# A minibinder against the helical face of a MEKHLA domain

The surface this binder covers is mostly one helix, rich in alanine and glycine, with loops nearby. It belongs to a MEKHLA domain-containing protein from an Actinomycetota bacterium, and the sequence may be just one domain of that protein. All structures and outcomes here are computed, so even plausible effects on binding remain predictions.

Target sequence: MSRVDLIKELLDSYAVRLGHELIARTGDHVEDARLLDALEAVVLAHDGAADPVFTYANEAAAALWKTTVNQLVGMPSRLSAAPEHRDARASALGAALATGVVLDYSGERQALDGSRFVIHNATLWTFVNGPGQAATFIDWSPAAV

Starting binder, 79 residues: KFSEEEAEEIFQRLGELFLLIYKNGDREAYDAFLELINSLNLDDFDEEDQERLERVVKYFFVQFGERFGDDREFEFRRR

The target helix runs from Asp87 to Thr99. The binder's first helix lies against it through Gln12, Phe18, Leu19 and Tyr22. Its third helix contributes Arg52, Val56, Tyr59, Phe64 and Arg67, while Val62 and Gln63 reach the target's loop residue Ala50.

Every replacement is in the binder. Each trial is built on, and compared with, the best design so far.

## Trial 1: glycine 15 to aspartate, phenylalanine 18 to tyrosine, valine 56 to leucine

The modelled interface deteriorates sharply, and the binder has no reliable placement. Before the change, Gly15 grazes the target's Ala95, Ala98 and Thr99, Phe18 covers Gly94, Ala95 and Ala98, and Val56 rests against Leu97 and Ala98. All three side chains grow, and two add polar groups over a largely nonpolar patch. Crowding or buried polarity could be responsible, but no single replacement can be blamed.

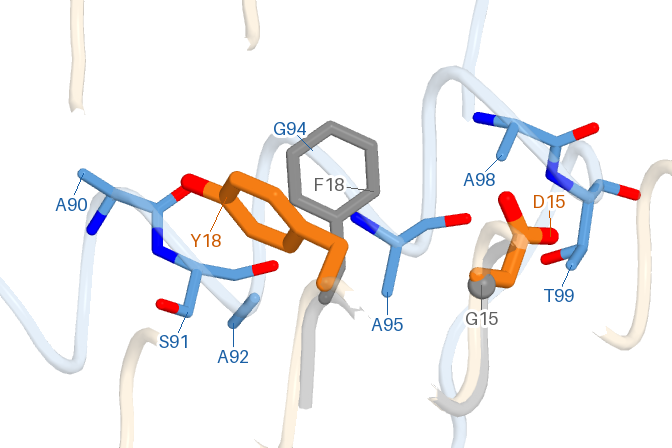
Tyr18 and Asp15 are overlaid on the earlier pose near the target's Gly94, Ala95 and Ala98, with old side chains gray, new ones orange and target residues blue. Throughout, dashed lines are the polar contacts of just the one model drawn; the discussion ignores those that don't recur across predictions.

## Trial 2: arginine 52 to histidine, tyrosine 59 to histidine

With this pair, the modelled interface deteriorates. Arg52 hydrogen-bonds to the backbone of the target's Ala98, whereas His52 bonds to that of Leu97. His59 keeps the tyrosine's hydrogen bond to the Ala90 backbone and adds one to Gly94, but no longer packs against Ala90. The binder's Phe18 also loses Ala98. The extra hydrogen bond apparently cannot make up for reduced nonpolar coverage.

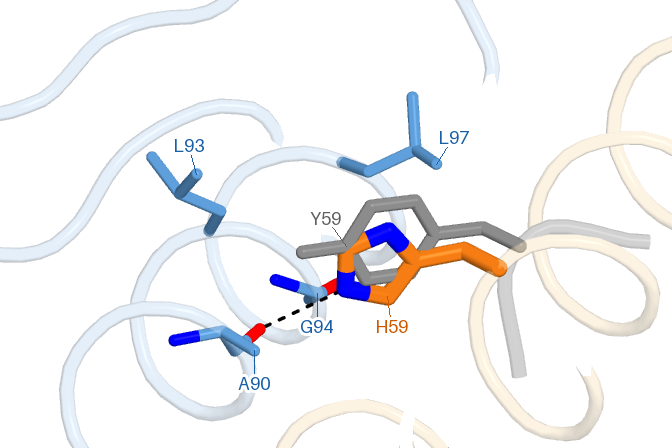
Tyrosine 59 to histidine is shown beside the target's Ala90, Leu93, Gly94 and Leu97.

## Trial 3: valine 56 to glutamate, phenylalanine 64 to leucine

Here the modelled interface deteriorates severely, leaving no trustworthy arrangement of the two proteins. Glutamate puts a charge where Val56 meets the target's nonpolar Leu97 and Ala98. Leucine removes the flat ring that Phe64 lays over Ala90 and Ser91. Either could be costly.

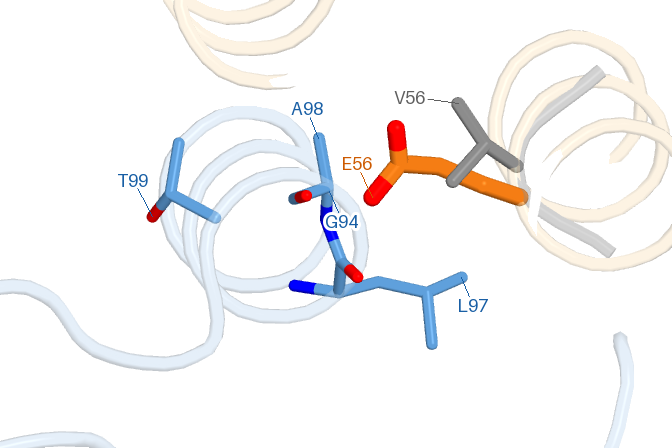
Valine 56 to glutamate is overlaid on the earlier pose near the target's Leu97 and Ala98.

## Trial 4: arginine 55 to asparagine, valine 56 to tyrosine

A large deterioration of the modelled interface follows, with no dependable binding position. Arg55 only brushes the target's Leu97, Gly130 and Pro131, while Val56 sits snugly against Leu97 and Ala98. Tyrosine may be too big for that space, although shortening the arginine could also matter.

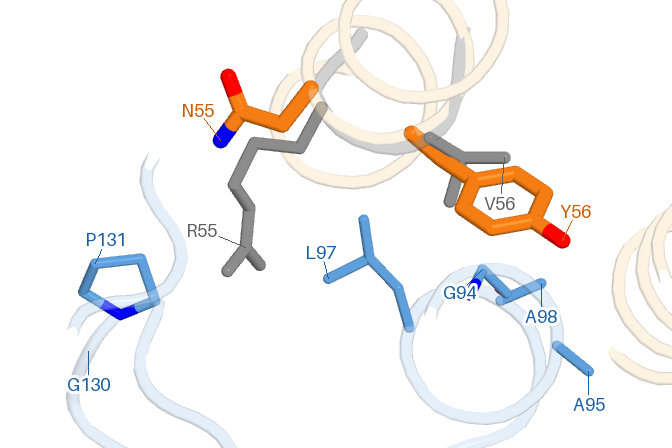
Tyr56 and Asn55 are overlaid on the earlier pose near the target's Leu97, Ala98, Gly130 and Pro131.

## Trial 5: glutamine 63 to phenylalanine

This single replacement makes the modelled interface deteriorate sharply, and the binder's placement becomes uncertain. Gln63, in the third helix, hydrogen-bonds to the backbone of the target's Ala50 and leans against Ala90. A phenyl ring cannot form that bond and is bulkier, so the site probably suits a slender, polar side chain.

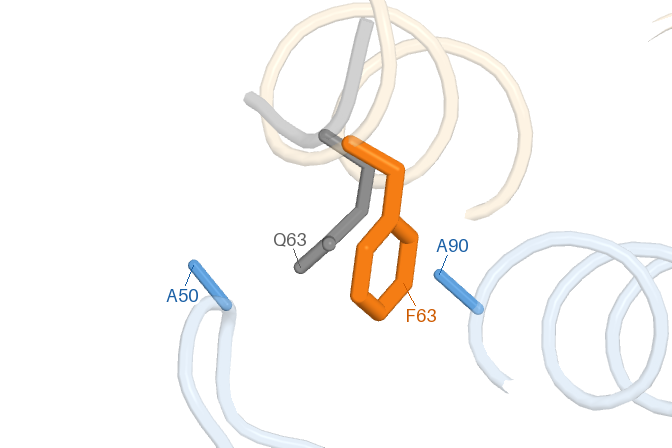
Glutamine 63 to phenylalanine is overlaid on the earlier pose beside the target's Ala50 and Ala90.

## Trial 6: glutamate 9 to alanine, leucine 17 to isoleucine

The modelled interface improves, and both replacements are carried forward. Neither first-helix position touches the target consistently, before or after. Elsewhere, the binder's Arg55 gains a hydrogen bond to the backbone of the target's Pro131. A subtle shift in how the helices sit is possible, but the contacts do not show how either replacement helps.

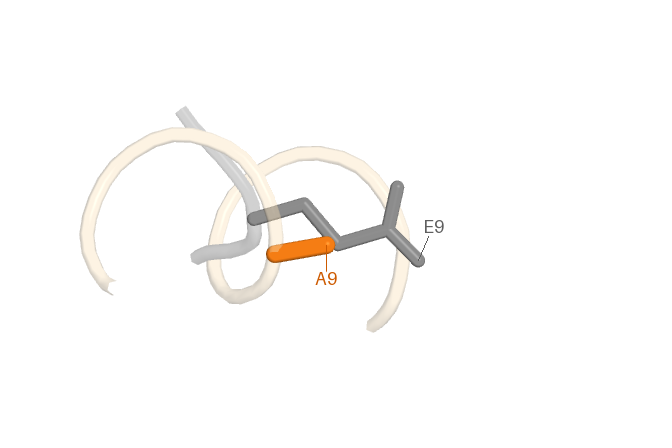
Glutamate 9 to alanine is shown, with no target residue close enough to draw.

## Trial 7: glutamine 12 to threonine, glycine 15 to phenylalanine, glutamine 63 to isoleucine

Together these make the modelled interface deteriorate greatly, and no credible complex emerges. Gln12 lies against the target's Thr99, which a shorter threonine may not reach. Phenylalanine adds a whole ring where Gly15 already skims the target helix. Isoleucine removes the amide of Gln63, which in the best design so far only lightly touches Ala50 and Ala90. A clash at position 15 is plausible but is not tested alone.

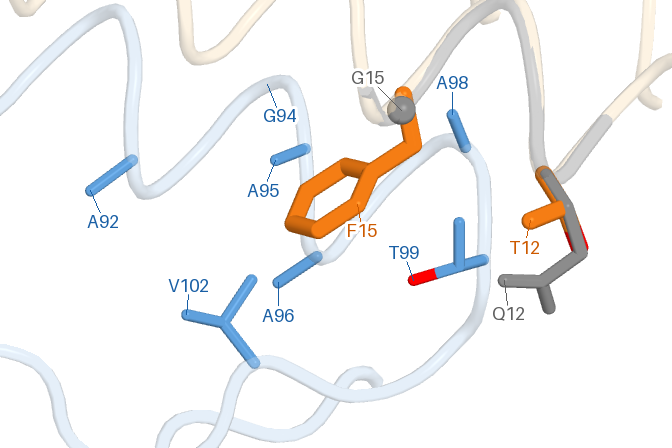
Phe15 and Thr12 are overlaid on the earlier pose near the target's Ala95, Ala98 and Thr99.

## Trial 8: glutamate 8 to leucine, arginine 67 to histidine

The modelled interface deteriorates in this trial. Glu8 has only a glancing contact with the target's Thr99, and leucine keeps no lasting one. Arg67 forms a salt bridge with the target's Asp87, which disappears with the shorter, mostly uncharged histidine. Losing that charge pair is the likelier cause.

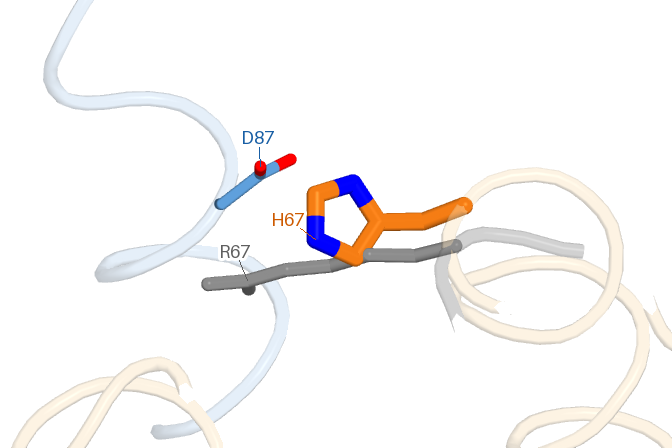
Arginine 67 to histidine is shown with the target's Asp87.

## Trial 9: phenylalanine 11 to leucine, phenylalanine 18 to methionine

Exchanging both rings makes the modelled interface deteriorate steeply, and the binder finds no settled position. Phe11 just reaches the target's Ala98 and Thr99, while Phe18 covers Gly94, Ala95 and Ala98. Both new side chains are nonpolar, so shape or flexibility may be the issue, at the interface or within the binder. Their separate effects are unknown.

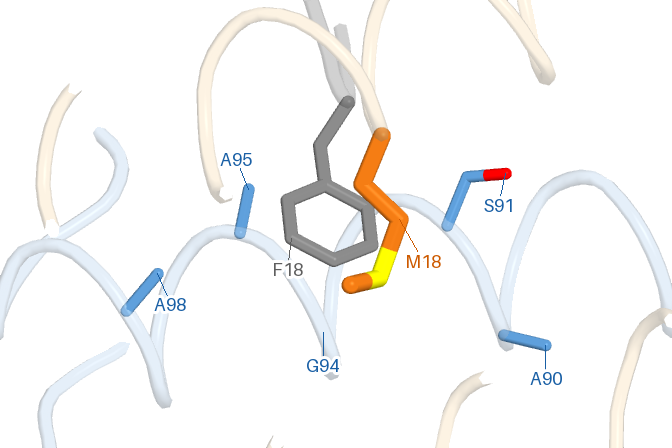
Phenylalanine 18 to methionine is shown near the target's Gly94, Ala95 and Ala98.

## Trial 10: leucine 19 to phenylalanine

The modelled interface deteriorates sharply with this one replacement, and the complex cannot be placed reliably. Leu19, in the first helix, rests against the target's Ala95. The larger ring may be hard to accommodate among this particular design's side chains, though the contacts do not establish why.

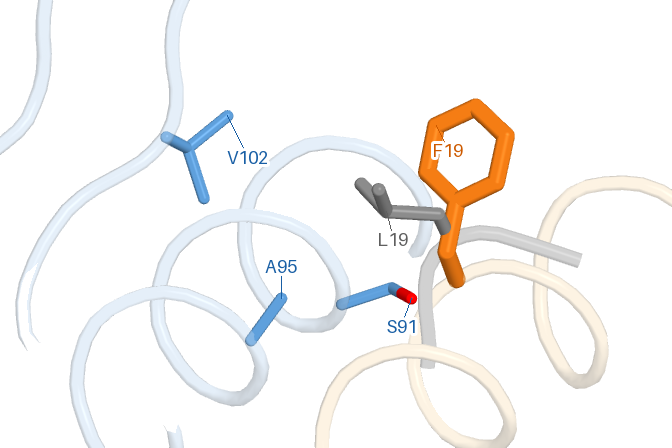
Leucine 19 to phenylalanine is shown near the target's Ser91, Ala95 and Val102.

## Trial 11: tyrosine 22 to glycine

Removing this side chain improves the modelled interface, and Gly22 is carried forward. Tyr22 lies against the target's Ala88, whereas Gly22 makes a backbone hydrogen bond to Ser91. The binder's Tyr59 also gains contact with Leu93, and Arg67 now packs against its salt-bridge partner, Asp87. The tyrosine may have acted as a spacer that kept the helices from settling together.

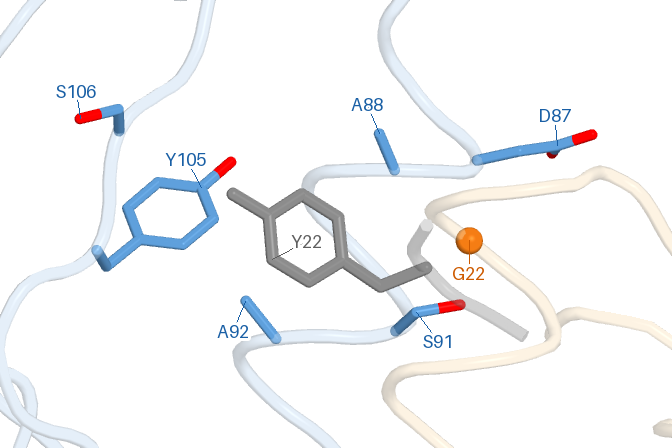
Tyrosine 22 to glycine is shown near the target's Asp87, Ala88, Ser91 and Ala92.

## Trial 12: asparagine 38 to glutamate, arginine 67 to lysine, arginine 79 to asparagine

The modelled interface improves, and all three replacements join the best design so far. Lys67 preserves both the packing and the salt bridge with the target's Asp87, as suits a long, positively charged side chain. Position 38, in the second helix, and position 79, at the chain's end, make no persistent target contact in either form. The contacts do not explain the gain.

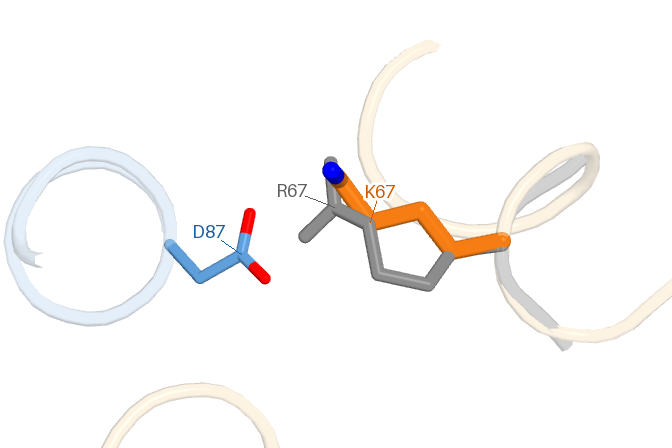
Arginine 67 to lysine is shown with the target's Asp87.

## Trial 13: isoleucine 21 to leucine

The modelled interface holds about level, so Ile21 stays. Both isomers only graze the target's Ser91 from the first helix. The binder's Leu19 loses a contact with Ala92, at no evident cost.

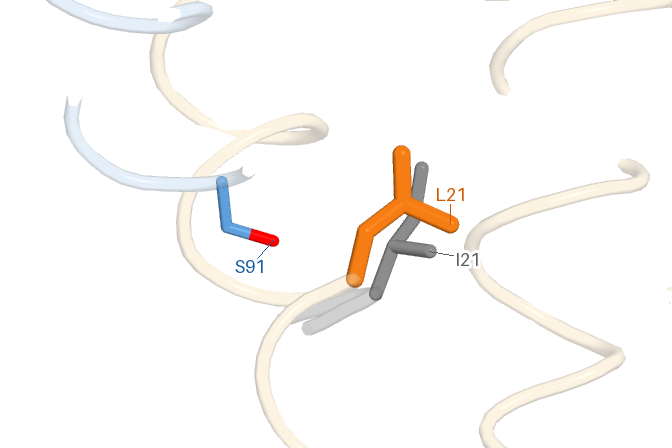
Isoleucine 21 to leucine is shown beside the target's Ser91.

## Trial 14: glycine 15 to alanine, phenylalanine 18 to leucine, leucine 20 to glutamate

Little changes in the modelled interface, and none of these is kept. Ala15 makes real contact with the target's Ala95, which glycine only skims. Leu18 retains the backbone hydrogen bond to Ser91 and the contact with Gly94, but gives up Ala95. Position 20 stays clear of the target. The methyl group at 15 may fill in for what is lost at 18.

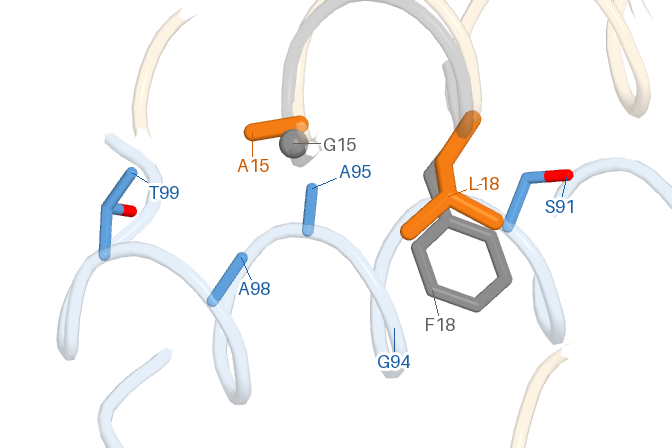
Leu18 and Ala15 are shown near the target's Ser91, Gly94 and Ala95.

## Trial 15: leucine 19 to phenylalanine, isoleucine 21 to leucine

This pair leaves the modelled interface essentially unchanged and is not adopted. Phe19 keeps the leucine's contacts with the target's Ala92 and Ala95 and adds Val102, while Leu21 still brushes Ser91. Elsewhere, the binder's Phe18 gains Ala98, but Arg55 loses Leu97 and Phe64 loses Asp87.

The same phenylalanine is very damaging in trial 10, so context matters. Removing nearby Tyr22 may have made room, although other positions also differ.

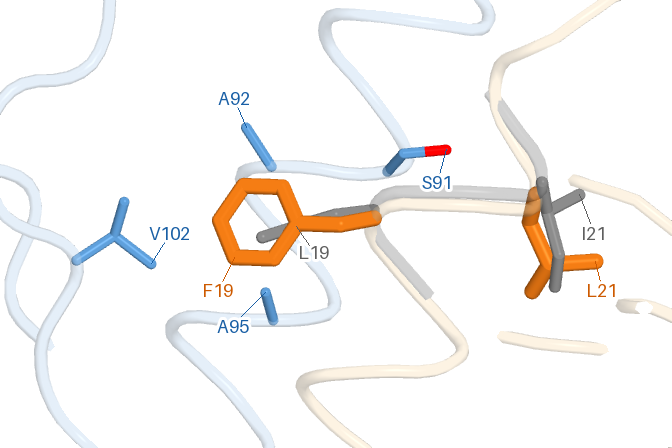
Phe19 and Leu21 are shown near the target's Ser91, Ala92, Ala95 and Val102.

## Trial 16: phenylalanine 18 to leucine

The modelled interface neither improves nor deteriorates appreciably, and Phe18 remains. Leucine reproduces the backbone hydrogen bond to the target's Ser91 and the packing against Gly94 and Ala95. An aromatic ring therefore seems unnecessary here in this design. The tyrosine and methionine variants carry other replacements and retain Tyr22, so they are not direct comparisons.

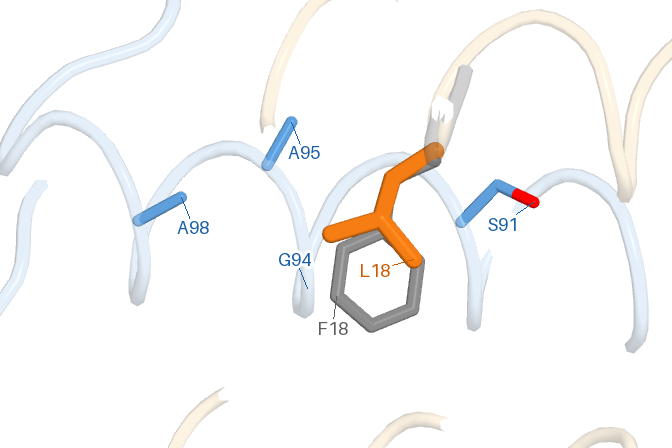
Phenylalanine 18 to leucine is shown near the target's Ser91, Gly94, Ala95 and Ala98.

## Trial 17: glycine 15 to isoleucine, valine 62 to tryptophan, lysine 67 to leucine

The modelled interface deteriorates drastically, with no convincing placement of the binder. Isoleucine adds branched bulk where Gly15 lies close to the target helix. Tryptophan is far larger than the Val62 that meets the target's Ala50, and leucine cannot keep the salt bridge from Lys67 to Asp87. Any of these could contribute.

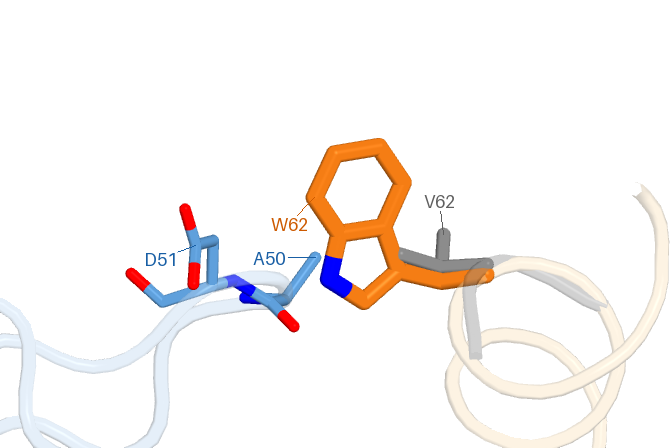
Valine 62 to tryptophan is overlaid on the earlier pose beside the target's Ala50 and Asp51.

## Trial 18: phenylalanine 18 to leucine, leucine 19 to phenylalanine

Swapping these neighbours leaves the modelled interface about as it is, and the swap is not kept. Leu18 holds on to the target's Ser91 and Gly94 but loses Ala95. Phe19 keeps Ala92 and Ala95 and reaches Tyr105. The binder's Phe11 loses Ala98, and Phe64 loses Asp87. Contact appears to be redistributed without net benefit.

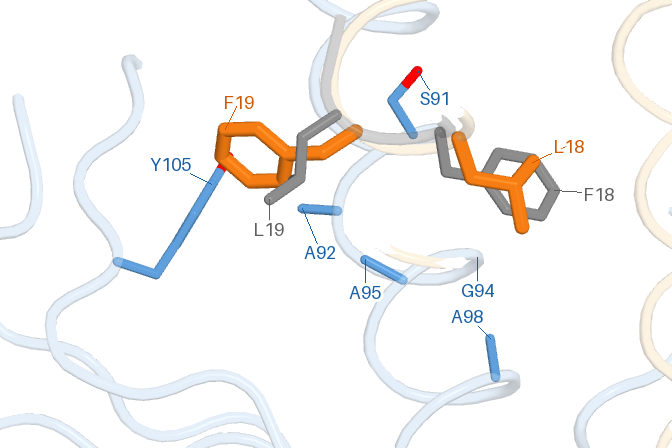
Phe19 and Leu18 are shown near the target's Ala92, Gly94, Ala95 and Tyr105.

## Trial 19: tyrosine 30 to phenylalanine, aspartate 71 to threonine

No clear change appears in the modelled interface, and neither replacement is carried forward. Position 30 is in the second helix and position 71 is in a loop. Neither engages the target consistently before or after, which fits the outcome.

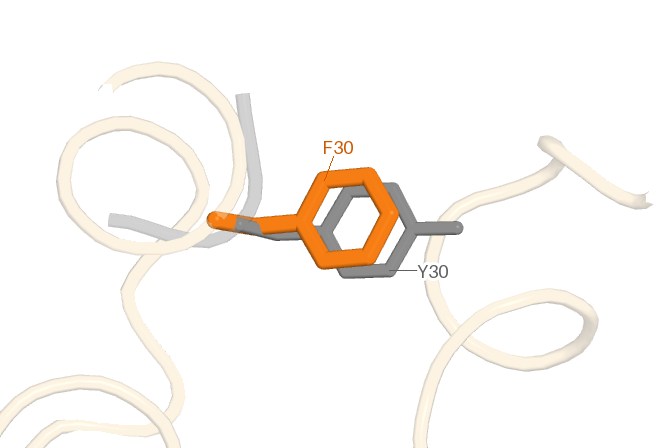
Tyrosine 30 to phenylalanine is shown, with no target residue close enough to draw.

## The best design overall

The best design comes from trial 12. It carries glutamate 9 to alanine, leucine 17 to isoleucine, tyrosine 22 to glycine, asparagine 38 to glutamate, arginine 67 to lysine and arginine 79 to asparagine. Its modelled interface is greatly improved over the start and is predicted with confidence.

Final sequence: KFSEEEAEAIFQRLGEIFLLIGKNGDREAYDAFLELIESLNLDDFDEEDQERLERVVKYFFVQFGEKFGDDREFEFRRN

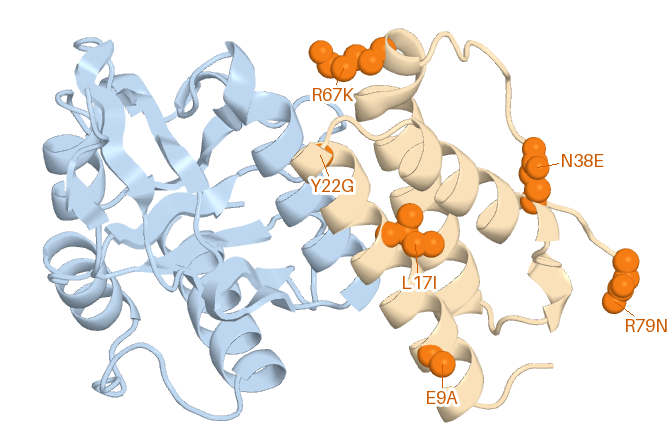
The whole final complex is shown with the target pale blue, the binder pale orange and side chains that differ from the start as orange spheres.

## What this target wants from a binder

The predictions favor a close, mostly nonpolar fit along the target helix. On the binder's first helix, Phe18 and Leu19 cover the target's Ala92, Gly94 and Ala95, while Phe11 and Gln12 meet Ala98 and Thr99. Leucine also serves at 18, and phenylalanine is tolerated at 19 only in the later designs. Glycine is favored over tyrosine at 22, where the backbone bonds to Ser91. Position 15 accepts glycine or alanine.

On the third helix, the predictions favor compact Val56 and Val62, with aromatic Tyr59 and Phe64 lying over the target's small residues. Polar groups anchor this patch to the target backbone: Arg52 to Ala98, Arg55 to Pro131, Tyr59 to Ala90 and Gln63 to Ala50. Position 67 is best served by lysine or arginine, opposite the target's Asp87.

The predictions argue against phenylalanine at 63, histidines at 52 and 59 together, and losing the positive charge at 67. They also disfavor bulk or negative charge at 15 and 56, and tryptophan at 62. Apart from the phenylalanine at 63, these warnings rest on replacements made in combination, so they are less certain for any one position.